Biochemist: The target is a lipoprotein SmpA/OmlA domain-containing protein from Nitrospinaceae: MTIKGFNIAGVLFLFFLSGCGTVGQNFDSSQVNSIQSNVTNQTEILDKFGPPYKEGIENGQVMWTYQFDQWNALGPAKSKDMVILFDEKNVVRAYRYTTSEPE

The starting nanobody, numbered sequentially, is: EVKLVESGGGLVQPGGSLRLSCAASGSIDDFLLMGWYRQTPGKQRDLVADINSGGIPRYGDSVKGRFTISRDNTKNTVYLQMNSLKPEDTAVYYCYGLDEDFVEYWGQGTQVTVSS

Structural biologist: All structures and outcomes here are model predictions, untested by experiment.

Biochemist: Say what E104→H, in the binder's CDR3, does to the interaction.

Structural biologist: It is predicted to loosen it. Binder E104 hydrogen-bonds to target N59 and lies against target E58. Histidine removes that like-charge pairing, yet the model cannot place the variant reliably.

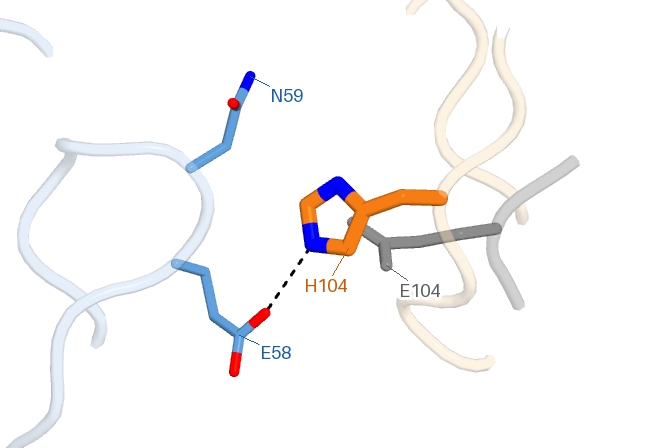
E104→H near target E58 and N59, with the old side chain gray, the new one orange and target residues blue. Each close-up shows one of several predicted models, with close polar atoms joined by dashes; the text counts only contacts that most of the models share.

Biochemist: Is binding lost with F31→L/N52→T/D101→W?

Structural biologist: No, the model has it improving, and this becomes the parent sequence. In CDR2, N52 hydrogen-bonded to target N38 and touched R93; T52 nestles against S37 and N38. In CDR3, W101 trades a backbone hydrogen bond with target R96 for packing, plausibly because a broad ring suits arginine. Position 31 makes no lasting contact either way. The binder also shifts, its Y37 gaining a hydrogen bond to target R93 and its R58 a salt bridge to D87. No single edit can take the credit.

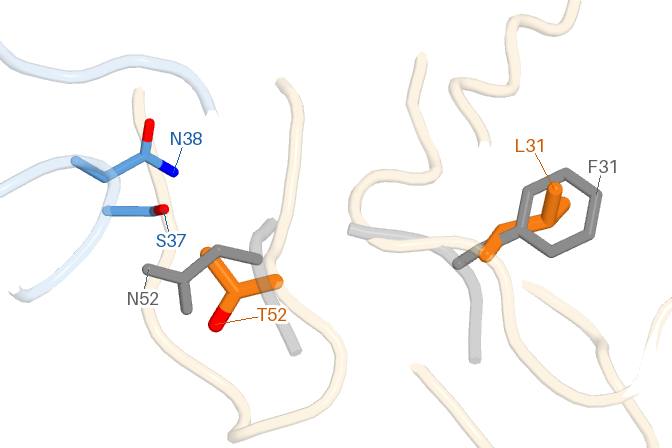
N52→T and F31→L, with target S37 and N38.

Biochemist: Is binding impaired by L32→F/P57→I/E104→D?

Structural biologist: Yes, severely in the prediction, with no dependable pose. In the parent sequence, CDR1's L32 grazes target A94 and Y95, CDR2's P57 grazes N38, and E104 rests on N59. Added bulk, a freer backbone or shorter reach could each be responsible.

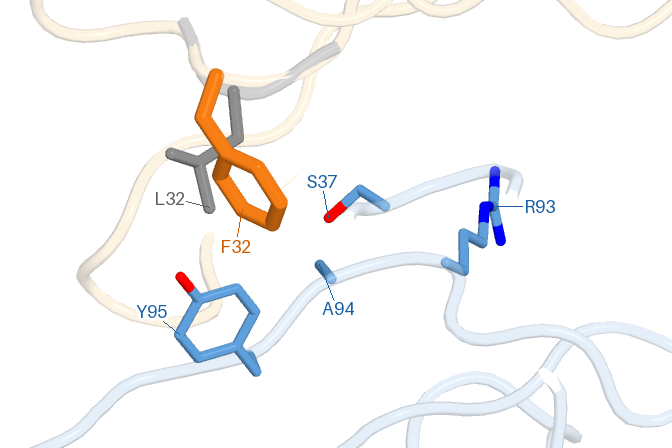
L32→F, with target S37, R93, A94 and Y95.

Biochemist: Does L32→I/L98→Y retain less affinity than the parent sequence?

Structural biologist: Yes, less is predicted. I32 only brushes target A94. In CDR3, L98 skimmed target N59 and A94, whereas Y98 packs against L85. But the binder moves, gaining backbone hydrogen bonds around target R93 and N38 while losing its Y37–R93 and I56–N38 bonds and T52's contact with S37.

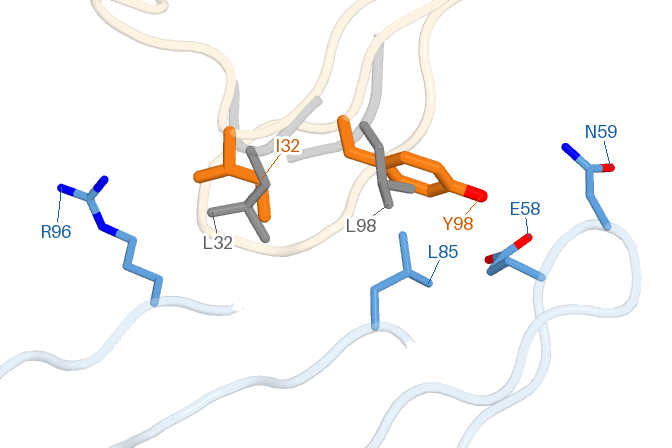
L98→Y and L32→I, with target E58, N59, L85 and R96.

Biochemist: Summarise the binding consequence of I56→N/E104→T.

Structural biologist: Greatly reduced predicted binding, and an uncertain pose. CDR2's I56 packs against target Q36 and makes a backbone hydrogen bond with N38. Asparagine offers less hydrophobic surface, and threonine at 104 may fall short of target N59.

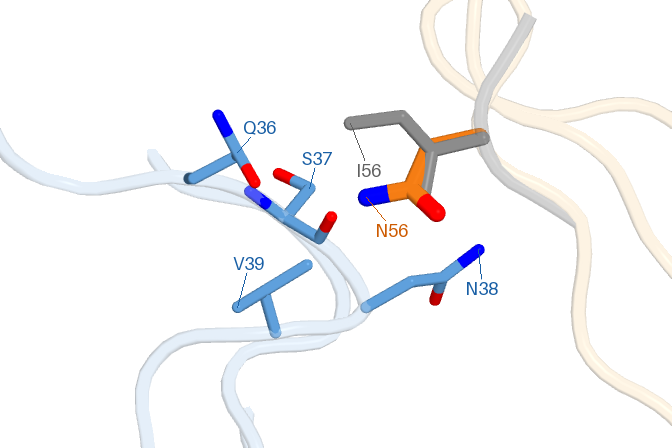
I56→N, with target Q36, S37, N38 and V39.

Biochemist: Does L32→A leave binding intact?

Structural biologist: No, computed binding falls sharply and the model finds no convincing placement. Leucine only grazes target A94 and Y95, so even that light touch, or its support of CDR1, apparently matters.

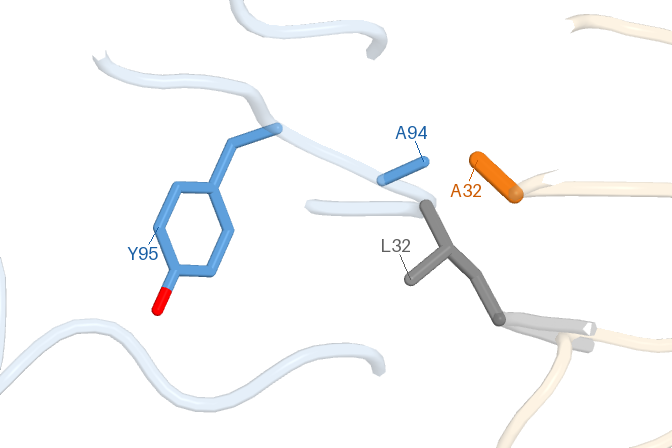
L32→A, with target A94 and Y95.

Biochemist: Say what L98→H does to the interaction.

Structural biologist: It loosens it in the model. Like tyrosine, histidine reaches target L85, and the binder shifts, losing the same contacts with R93, S37 and N38. New backbone bonds to R93 and binder L32's packing on R96 don't compensate. A ring here seems to favor a poorer seating.

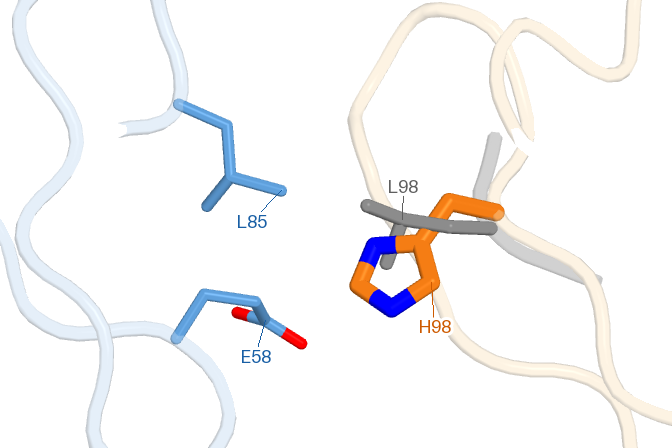
L98→H, with target E58 and L85.

Biochemist: Is binding lost with T52→G/Y96→R/E100→D?

Structural biologist: Yes, a steep decline is predicted, without a trustworthy pose. Glycine removes the side chain lying against target S37 and N38. CDR3's Y96 packs on and hydrogen-bonds to target R93, which arginine might repel. E100 only skims target R96. The effects can't be separated.

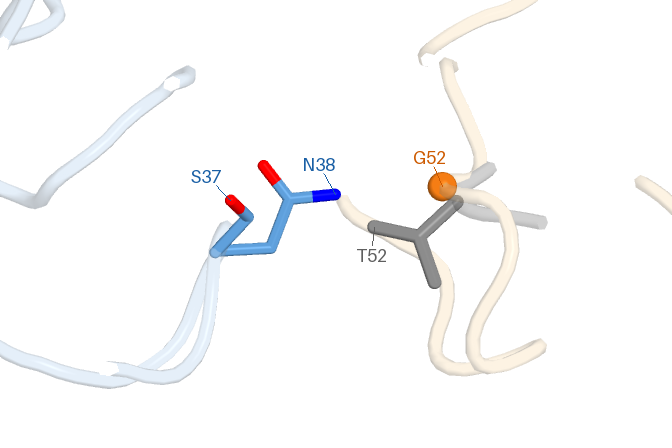
T52→G, with target S37 and N38.

Biochemist: Is binding impaired by E100→Y?

Structural biologist: Yes, heavily according to the model, which no longer settles on a pose. Glutamate's faint contact with target R96 doesn't explain so large an effect.

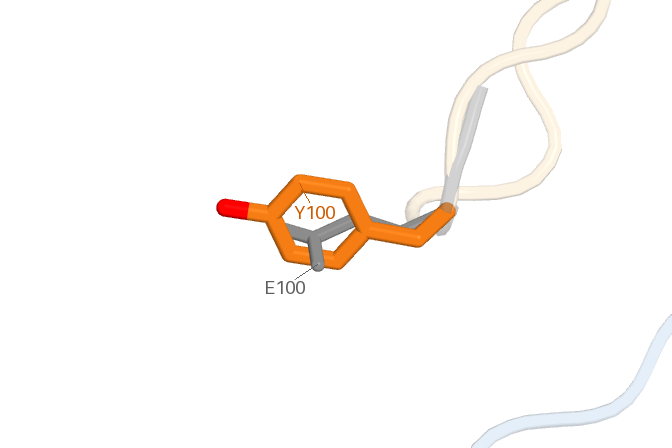
E100→Y, with no target residue close enough to be drawn.

Biochemist: Does I56→W/R58→Y/Y96→Q retain less affinity than the parent sequence?

Structural biologist: Yes, far less is expected, and the placement is unreliable. Tyrosine cannot keep binder R58's salt bridge to target D87, tryptophan may crowd Q36 and N38, and glutamine removes the ring lying on R93. Any of these could contribute.

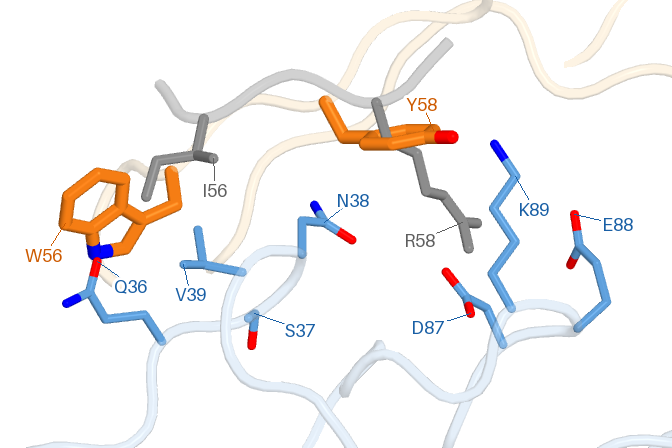
R58→Y and I56→W, with target Q36 through V39 and D87 through K89.

Biochemist: Summarise the binding consequence of L32→Q.

Structural biologist: Enhanced binding is predicted, making this the parent sequence. Where leucine only brushed the target, glutamine packs against A94 and hydrogen-bonds to the backbone of Y95. This strand seems to reward a side chain with both reach and a polar tip, which alanine and isoleucine lack.

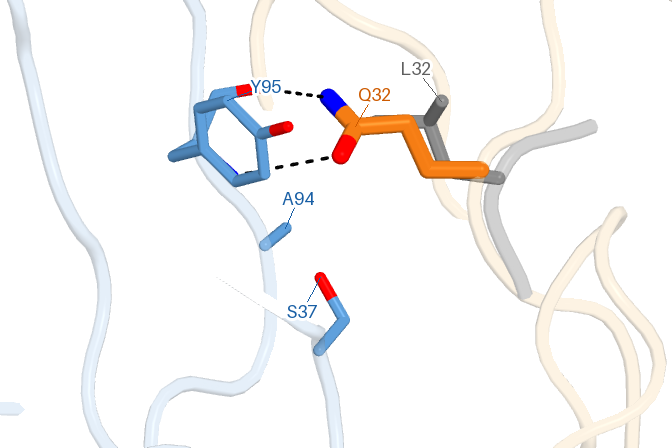
L32→Q, with target S37, A94 and Y95.

Biochemist: Does Y96→Q/E100→N leave binding intact?

Structural biologist: Yes, and the prediction improves, so both edits join the parent sequence. Q96 gives up tyrosine's packing on target R93 but keeps a hydrogen bond, while binder L98 now packs there. N100 turns a glancing contact into a backbone hydrogen bond with target R96. Neither edit is isolated, but Y96→Q is evidently tolerated in this setting.

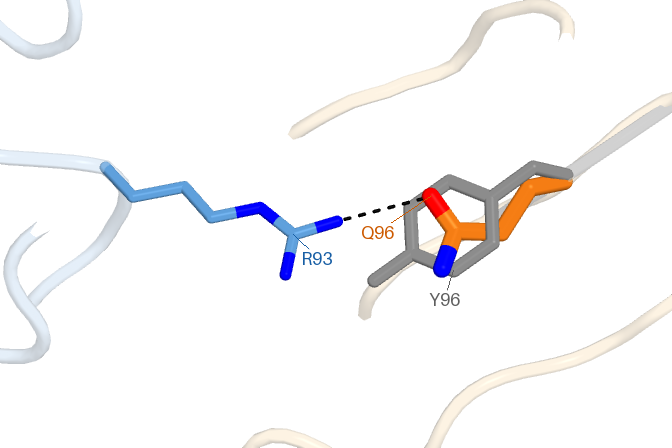
Y96→Q, with target R93.

Biochemist: Say what D50→Q/R58→K/L98→Y does to the interaction.

Structural biologist: It is predicted to loosen it greatly, leaving the pose in doubt. CDR2's D50 hydrogen-bonds to target N38, R58 now bridges both D87 and E88, and L98 lies against R93. Lysine keeps the charge but lacks arginine's forked tip, glutamine changes length and charge, and a ring at 98 has already fared poorly.

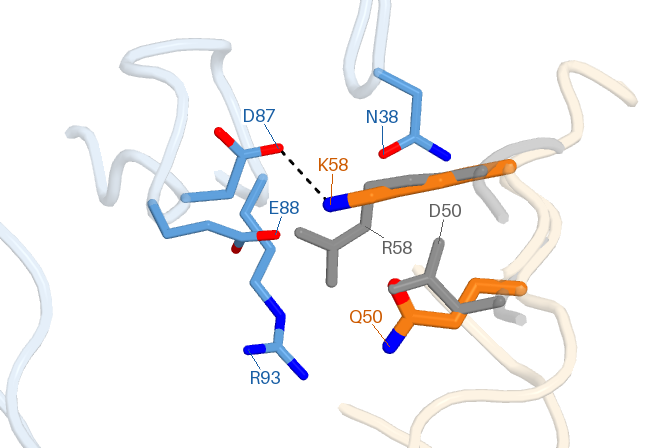
R58→K and D50→Q, with target N38, D87, E88 and R93.

Biochemist: Is binding lost with D50→H/W101→F/F102→K?

Structural biologist: Yes, predicted binding drops a long way, with no credible pose. CDR3's F102 sits among target E58, M63, V83, L85, A94 and Y95, a largely hydrophobic patch ill suited to lysine. That is the likeliest cause, though D50's bond to N38 and W101's packing on R96 are also at stake.

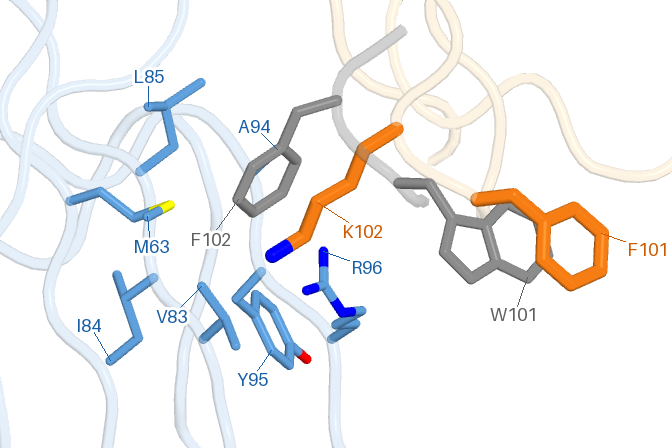
F102→K and W101→F, with target M63, V83 through L85 and A94 through R96.

Biochemist: Is binding impaired by I51→V/L98→R?

Structural biologist: Yes, strongly in the model, which cannot dock it with confidence. CDR2's I51 hardly reaches target N38. Arginine at 98 would put positive charge where leucine packs against target R93, so repulsion is plausible, though unproven in this pair.

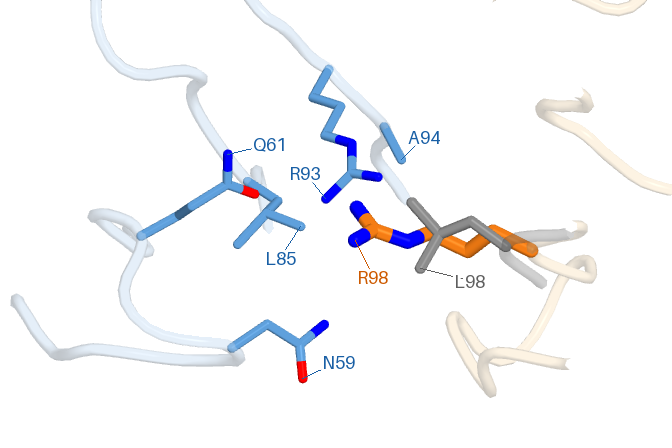
L98→R, with target N59, Q61, L85, R93 and A94.

Biochemist: Does I56→L retain less affinity than the parent sequence?

Structural biologist: Yes, much less is predicted. I56 makes a backbone hydrogen bond with target N38; L56 instead packs on S37 and N38 and makes a backbone bond with R93. Those contacts don't explain the size of the drop, though isoleucine's branching may help shape CDR2.

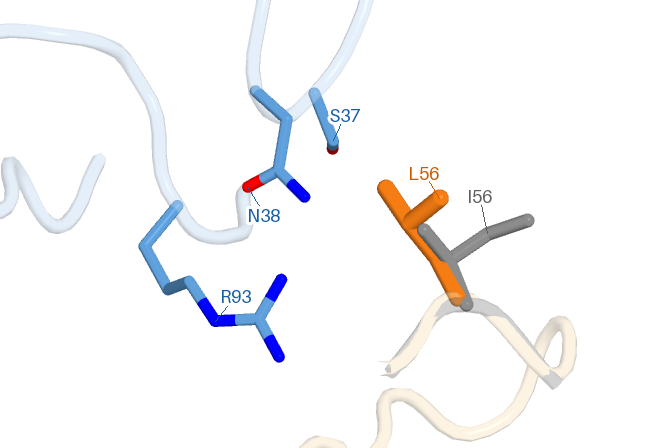
I56→L, with target S37, N38 and R93.

Biochemist: Which design comes out best overall?

Structural biologist: The one carrying F31→L/L32→Q/N52→T/Y96→Q/E100→N/D101→W, predicted to be far better than the start, with a confidently modelled interface: EVKLVESGGGLVQPGGSLRLSCAASGSIDDLQLMGWYRQTPGKQRDLVADITSGGIPRYGDSVKGRFTISRDNTKNTVYLQMNSLKPEDTAVYYCQGLDNWFVEYWGQGTQVTVSS

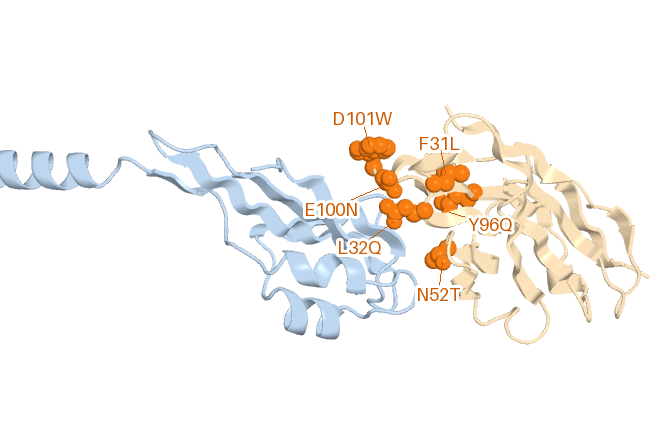
The final complex, target pale blue and binder pale orange, with side chains that differ from the start as orange spheres.

Biochemist: What does this target want from a binder?

Structural biologist: The predictions favor an aromatic F102 in the hydrophobic patch around target V83 and L85, a polar Q32 reaching the Y95 backbone, and W101 and N100 against target R96. Target R93 is surrounded by hydrogen bonds from binder Y37 and Q96, packing from L33 and L98, and a salt bridge from E104. Binder D50, T52 and I56 hold the loop at target N38, while R58 pairs with target D87 and E88, and D61 with K89.

They disfavor rings at 98, alanine at 32, tyrosine at 100, histidine at 104 and even leucine at 56. Positive charge at 96, 98 or 102 also looks unwise, though that evidence comes only from combined edits.